# Substitutions in a nanobody designed against a PAS fold-containing protein

The target was a PAS fold-containing protein from Cytophagales.

Target sequence: MEVNAQQQLLKLLPLFHRSPVAMARVDAQGFIHQLNPKAVQLMMPMVAHLGLSGDNLLDTLTGFLPSVGRAVTNFKPEFGMIIEQEPYRIRLMIDSTLIERQFSLTVEKISSDSLLIFFEDLTDLLTKVNLLHQRS

Starting nanobody (VHH), numbered sequentially along the chain: QVQLVESGGGMVQPGGSLRLSCAASGFTNDDEDMSWVRRAPGKGPEWVSYIFAIGGTKIYADSVKGRFTISRDNAKNTLYLQMNSLKPEDTALYYCARHANLGRRLRQYWGQGTQVTVSS

Predicted complex (target, then binder):
Amino acid sequence: MEVNAQQQLLKLLPLFHRSPVAMARVDAQGFIHQLNPKAVQLMMPMVAHLGLSGDNLLDTLTGFLPSVGRAVTNFKPEFGMIIEQEPYRIRLMIDSTLIERQFSLTVEKISSDSLLIFFEDLTDLLTKVNLLHQRS
Amino acid sequence: QVQLVESGGGMVQPGGSLRLSCAASGFTNDDEDMSWVRRAPGKGPEWVSYIFAIGGTKIYADSVKGRFTISRDNAKNTLYLQMNSLKPEDTALYYCARHANLGRRLRQYWGQGTQVTVSS
Repeated sequence: MEVNAQQQLLKLLPLFHRSPVAMARVDAQGFIHQLNPKAVQLMMPMVAHLGLSGDNLLDTLTGFLPSVGRAVTNFKPEFGMIIEQEPYRIRLMIDSTLIERQFSLTVEKISSDSLLIFFEDLTDLLTKVNLLHQRS
Repeated sequence: QVQLVESGGGMVQPGGSLRLSCAASGFTNDDEDMSWVRRAPGKGPEWVSYIFAIGGTKIYADSVKGRFTISRDNAKNTLYLQMNSLKPEDTALYYCARHANLGRRLRQYWGQGTQVTVSS
């Protein structure tokens, strides 16, 4: 990596690392190539809940949401949006308590062997929106 | 053959400190992401801390933020977790993990764990 390219990478790290949206790049089979910190934070409880190895994000998401696996498999174009900001609910067992989280999922195919996955936990935002409506 | 070995666990009183170590061997890449996970008695696994190889970004679970510090010494191929202001709820088996990039895929490797017990 040339010095200029390395300097540019260092400037981009705060954007990727401090993003409030979880971001991942995976191959066509769902194996992880890159994650940002938010993606690690959100993915770790899901991987633990399912008892998976944690190296395949698509398998992890499909374990909670089978429709995600079908959408990816059925998408035939070489490029494009497979899922765009669709809301989903997942249920996790934490400390013998079943909790429900709601999140937005986006899946985009950027090449024949590469997907971008964005996901965002909406649970706290939706609670805040509910409180604002109650006070209006 | 890849191996992760945790050490430094033990019994400590509330408010005390411990430093955990994780020695890595057999990996062909020295600069990979690493993390700490813990499993308390009767509970599921809980993510504790993660350190990124590129840029050295460190992230922590809310429950340990301000009390625990993750660090690494690449020359010794060793990951550390400095645990201060320990509480009884920190009692758990602590595992280290290495997130290896094998053939452009991220793969997780786990150690056997080291026990931390915080009690009076």

All structures and outcomes reported here were predicted by a structural model and, however plausible, have not been verified by experiment.

## 1. I59Y

The first trial put tyrosine in place of I59, a CDR2 residue that lay against P37, V40 and Q41 on a target helix. Predicted binding was weaker than for the starting design, which remained the incumbent. The variant could not be placed reliably on the target, possibly because the aromatic ring was too large for the space that isoleucine had filled.

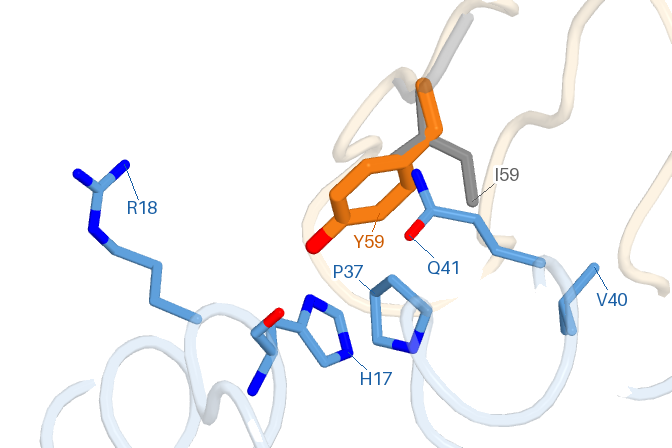
I59Y laid onto the earlier design's pose, with the old side chain in gray, the new one in orange and target H17, R18, P37, V40 and Q41 in blue. Throughout, dashed lines are the polar contacts of just the one model drawn; only those that persist from model to model count as bonds in the text.

## 2. R107K

In CDR3, R107 formed a salt bridge with D55 in a target loop. Exchanging it for lysine left predicted binding essentially unchanged, and the incumbent was retained. Lysine kept the positive charge but only grazed the aspartate, suggesting that this particular salt bridge contributed little.

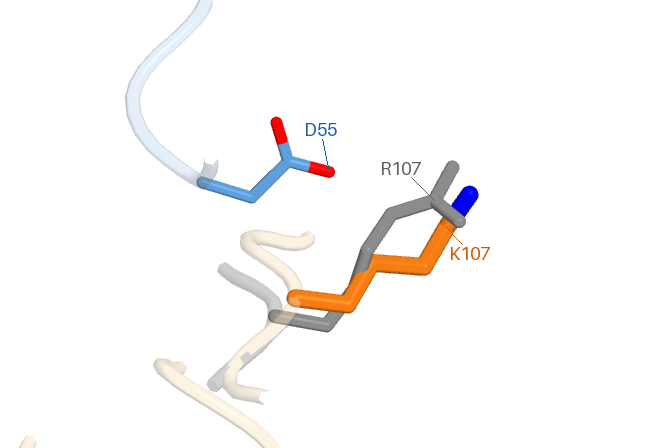
R107K beside target D55.

## 3. Y50K

Lysine was next tried at Y50 in CDR2, whose ring rested on V40 and M44 of the target helix. The substitution weakened predicted binding and was not kept. No dependable binding pose emerged, but a flexible, charged side chain was probably a poor substitute for a ring covering nonpolar residues.

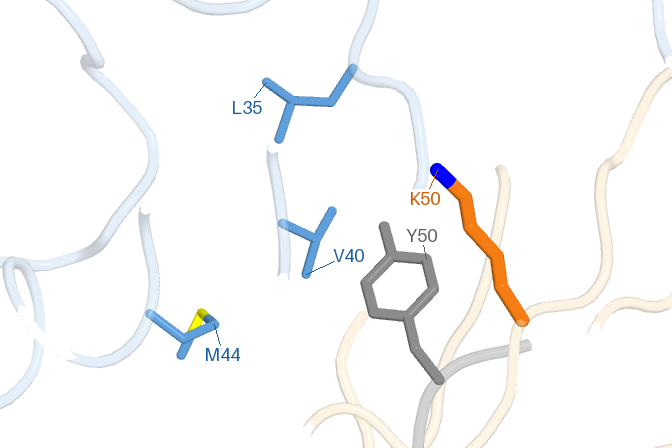
Y50K with target L35, V40 and M44.

## 4. F52R

F52 in CDR2, which touched target H17, N36, P37 and V40, was changed to arginine. Binding was predicted to be weaker, so phenylalanine stayed. The model left the variant's position uncertain. Arginine presumably could not reproduce the fit of a hydrophobic ring against proline and valine, and its charge would have been costly to bury.

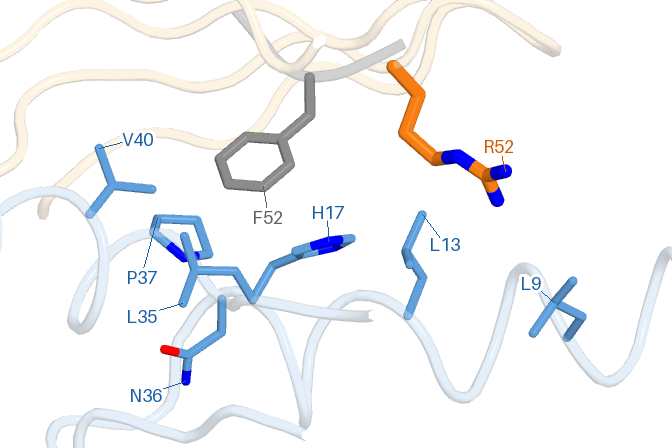
F52R among target L9, L13, H17, L35, N36, P37 and V40.

## 5. T57L

Leucine replaced T57, a CDR2 residue that hydrogen-bonded to target H17 and leaned on P37. The result was weaker predicted binding, and the incumbent stood. Without a trustworthy pose the cause could only be inferred: leucine was bulkier and offered the histidine no polar partner.

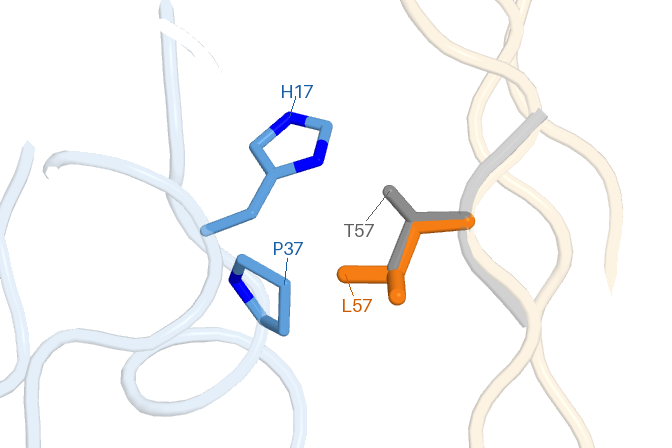
T57L laid onto the earlier design's pose, with target H17 and P37.

## 6. L106M

L106 in CDR3 met the target loop residue I32 through both packing and a hydrogen bond between their backbones. With methionine there, predicted binding was about the same, and leucine was kept. The backbone bond persisted while the packing on I32 was lost, which suggested that main-chain pairing mattered more than the exact hydrophobic side chain.

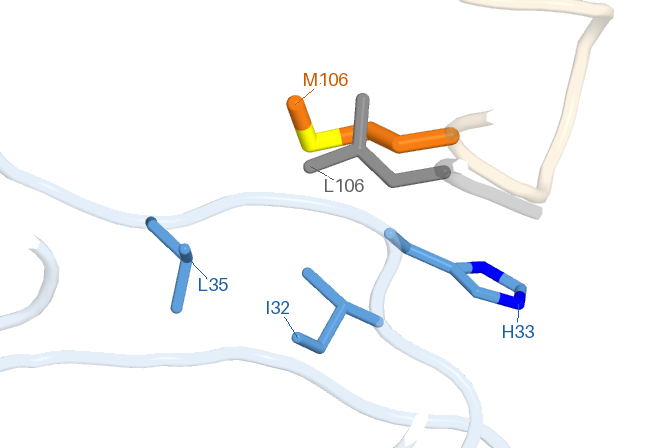
L106M alongside target I32, H33 and L35.

## 7. R104G

This substitution removed the side chain of R104 in CDR3, whose backbone hydrogen-bonded to H33 on a target strand. Predicted binding became stronger, and the variant took over as the incumbent. Glycine made the same bond, so the contacts did not explain the gain. A minimal residue may have let the loop settle against the strand with less strain or crowding.

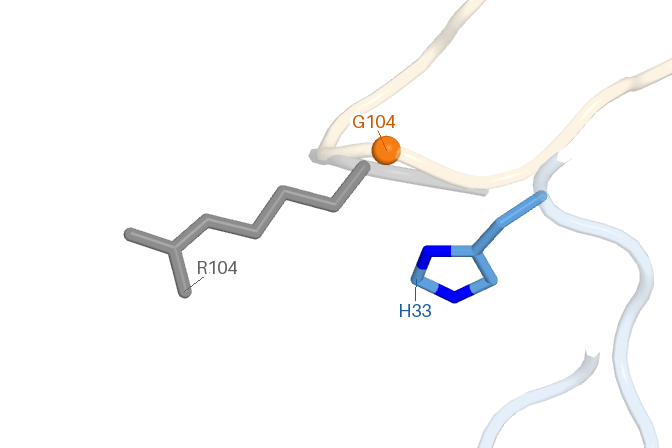
R104G next to target H33.

## 8. Y50P

In the new incumbent, Y50 of CDR2 lay against target V40. Replacing it with proline gave weaker predicted binding, and the change was dropped. Proline touched target V40 and M44, and binder I54 reached target H17. However, binder T57 lost its hydrogen bond to that histidine, and framework E46 came close to the similarly charged target D95. Loss of the ring, perhaps compounded by proline's constraint on the backbone, was a plausible cause.

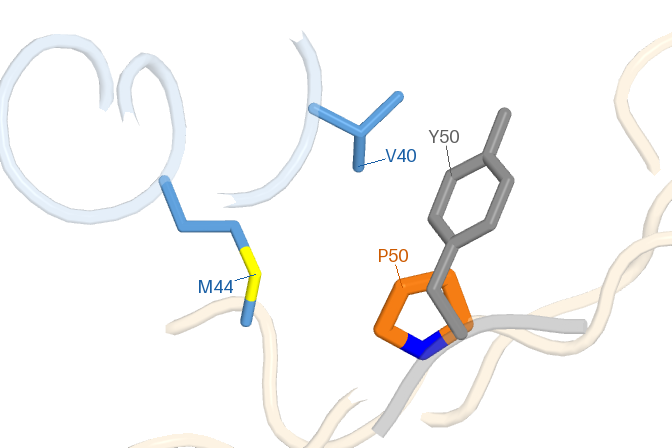
Y50P with target V40 and M44.

## 9. G104Y

Tyrosine was introduced at G104, the CDR3 residue bonded through its backbone to target H33. Predicted binding weakened, leaving glycine in place. The model did not settle on a pose for this variant. Since both arginine and tyrosine ranked below glycine, the position appeared to need either very little bulk or glycine's backbone freedom.

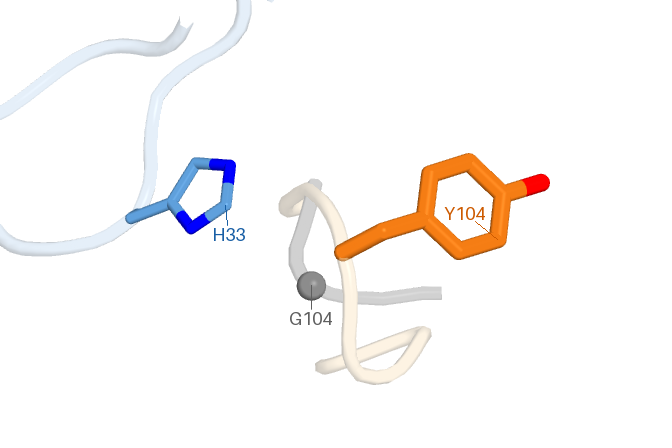
G104Y next to target H33.

## 10. F52S

F52 in CDR2, then in contact with target N36, P37 and V40, was reduced to serine. Predicted binding was much weaker, and the incumbent was unchanged. No reliable arrangement of the complex was obtained. A small polar residue would probably have left the nonpolar patch uncovered, and together with F52R this pointed to a need for a large hydrophobic side chain.

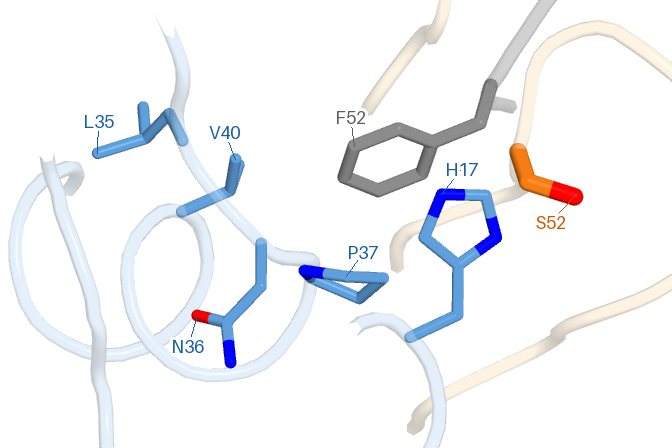
F52S among target H17, L35, N36, P37 and V40.

## 11. L102E

L102 in CDR3, which had no persistent contact with the target, was changed to glutamate. This strengthened predicted binding, and L102E/R104G became the incumbent. Glutamate likewise made no lasting contact, and the only new feature was a nominally unfavorable approach of framework E46 to target D95. The contacts therefore offered no explanation, although a charged residue may have suited a solvent-facing position better than leucine.

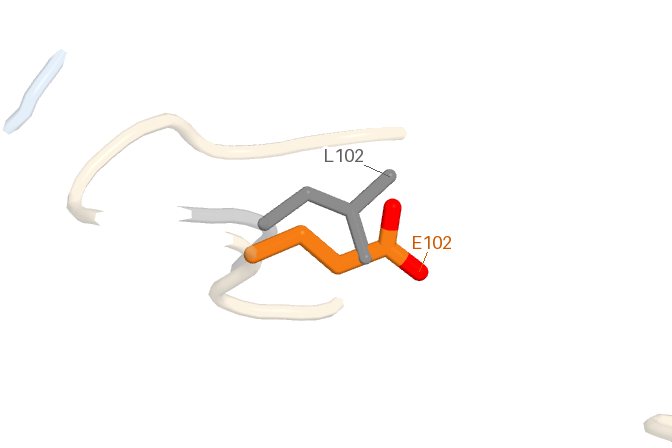
L102E, with no target residue near enough to be drawn.

## 12. I54S

Serine was substituted for I54 in CDR2, which sat against L13 on a target helix. The variant was predicted to bind more weakly and was set aside. Serine held no consistent contact, and the pose shifted. Binder R105 gained packing on target H33, binder T57 lost its packing on target H17, and framework E46 moved away from target D95. The hydrophobic contact with L13 had probably helped to fix the nanobody's orientation.

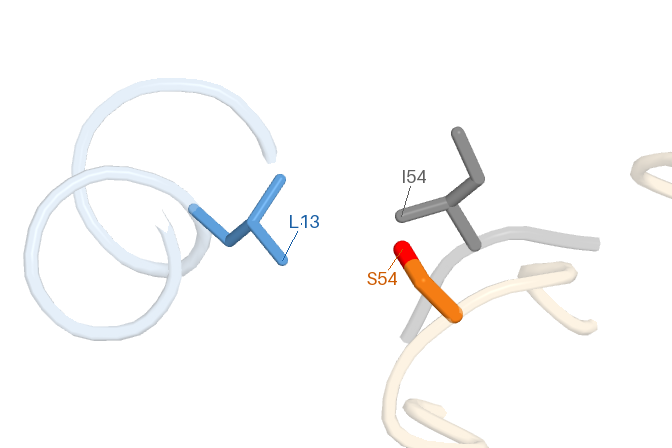
I54S beside target L13.

## 13. R105E

This trial reversed the charge of R105 in CDR3, which in the incumbent formed a salt bridge with target D27, hydrogen-bonded to Q29 and lay on F31. Much weaker predicted binding followed, so arginine was retained. The variant's placement was too uncertain to assign contacts. Glutamate would likely have been repelled by D27 and was too short to reproduce arginine's reach across these residues.

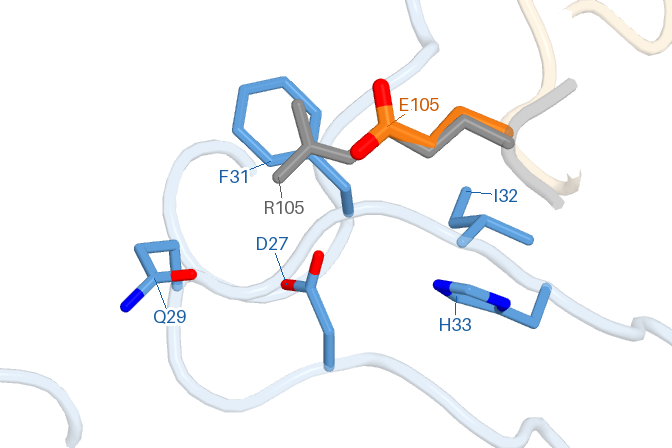
R105E with target D27, Q29, F31, I32 and H33.

## 14. G55D

Aspartate replaced G55 in CDR2, which only brushed target L13. Predicted binding was much stronger, and the substitution was carried forward. The binder's new D55 packed against target L13 and H17 and hydrogen-bonded to H17, while binder T57 gave up its own bond to that histidine.

Elsewhere, binder E46 left target D95 and met A48, binder W47 exchanged contact with target Q41 for target G54, and binder I59 reached target M44. Aspartate may have been a better partner for H17, helping the neighboring framework to seat more favorably.

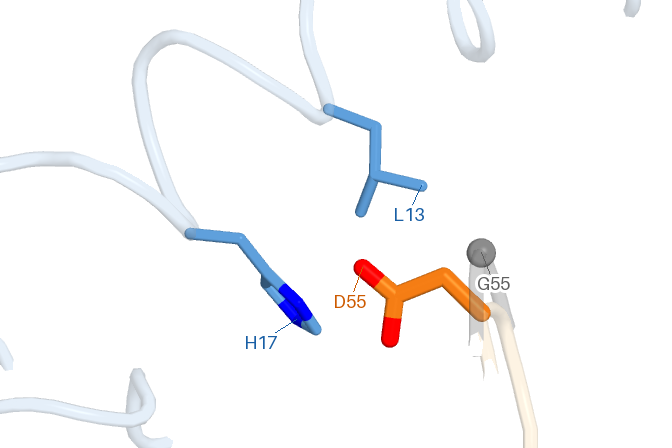
G55D with target L13 and H17.

## 15. Y50S

Y50 in CDR2, still resting on target V40, was changed to serine. This made predicted binding much weaker, and tyrosine was kept. Serine scarcely reached V40, and the contacts of binder E46, W47 and I59 with target A48, G54 and M44, respectively, disappeared. Binder W47 returned to target Q41, and binder I54 touched target H17. With lysine, proline and serine all ranking below tyrosine, the ring seemed to support the packing around it as well as covering V40.

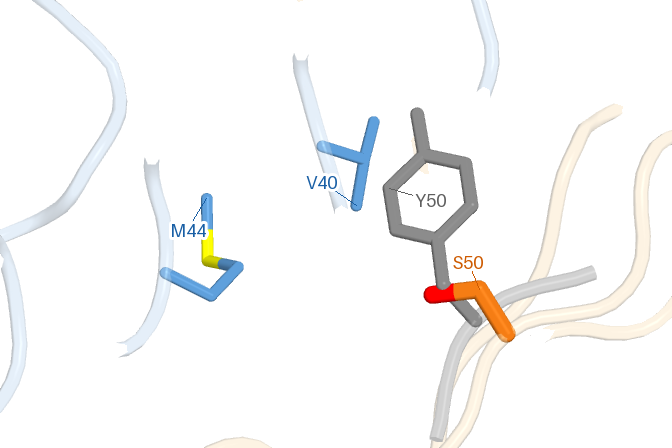
Y50S with target V40 and M44.

## The final design and what the predictions favored

The highest-ranked design was G55D/L102E/R104G. Its predicted binding was much stronger than that of the starting nanobody, and its interface was modelled with confidence.

Final sequence: QVQLVESGGGMVQPGGSLRLSCAASGFTNDDEDMSWVRRAPGKGPEWVSYIFAIDGTKIYADSVKGRFTISRDNAKNTLYLQMNSLKPEDTALYYCARHANEGGRLRQYWGQGTQVTVSS

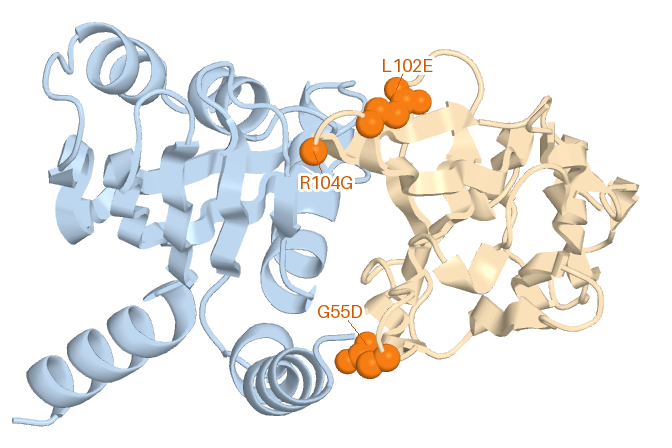
The whole final complex, with the target in pale blue, the binder in pale orange and the side chains that differ from the start as orange spheres.

The predictions favored a hydrophobic binder surface over the target helix bearing P37, V40 and M44, with aromatic rings at binder positions 50 and 52 and isoleucine rather than tyrosine at 59. Framework W47 shared this surface but was never varied. Nearby, target L13 and H17 were best served by a hydrophobic residue at binder position 54, aspartate at 55 and the small, polar threonine at 57.

In CDR3, the favored arrangement combined backbone hydrogen bonds to target I32 and H33 with glycine at binder position 104 and arginine at 105, facing target D27, Q29 and F31. Glutamate was preferred to leucine at binder position 102 for no evident structural reason, while 106 and 107 tolerated conservative substitutions. The changes to avoid, according to these predictions, were removing the rings at 50 or 52, making 54 small and polar, adding bulk at 57, 59 or 104, and placing a negative charge at 105.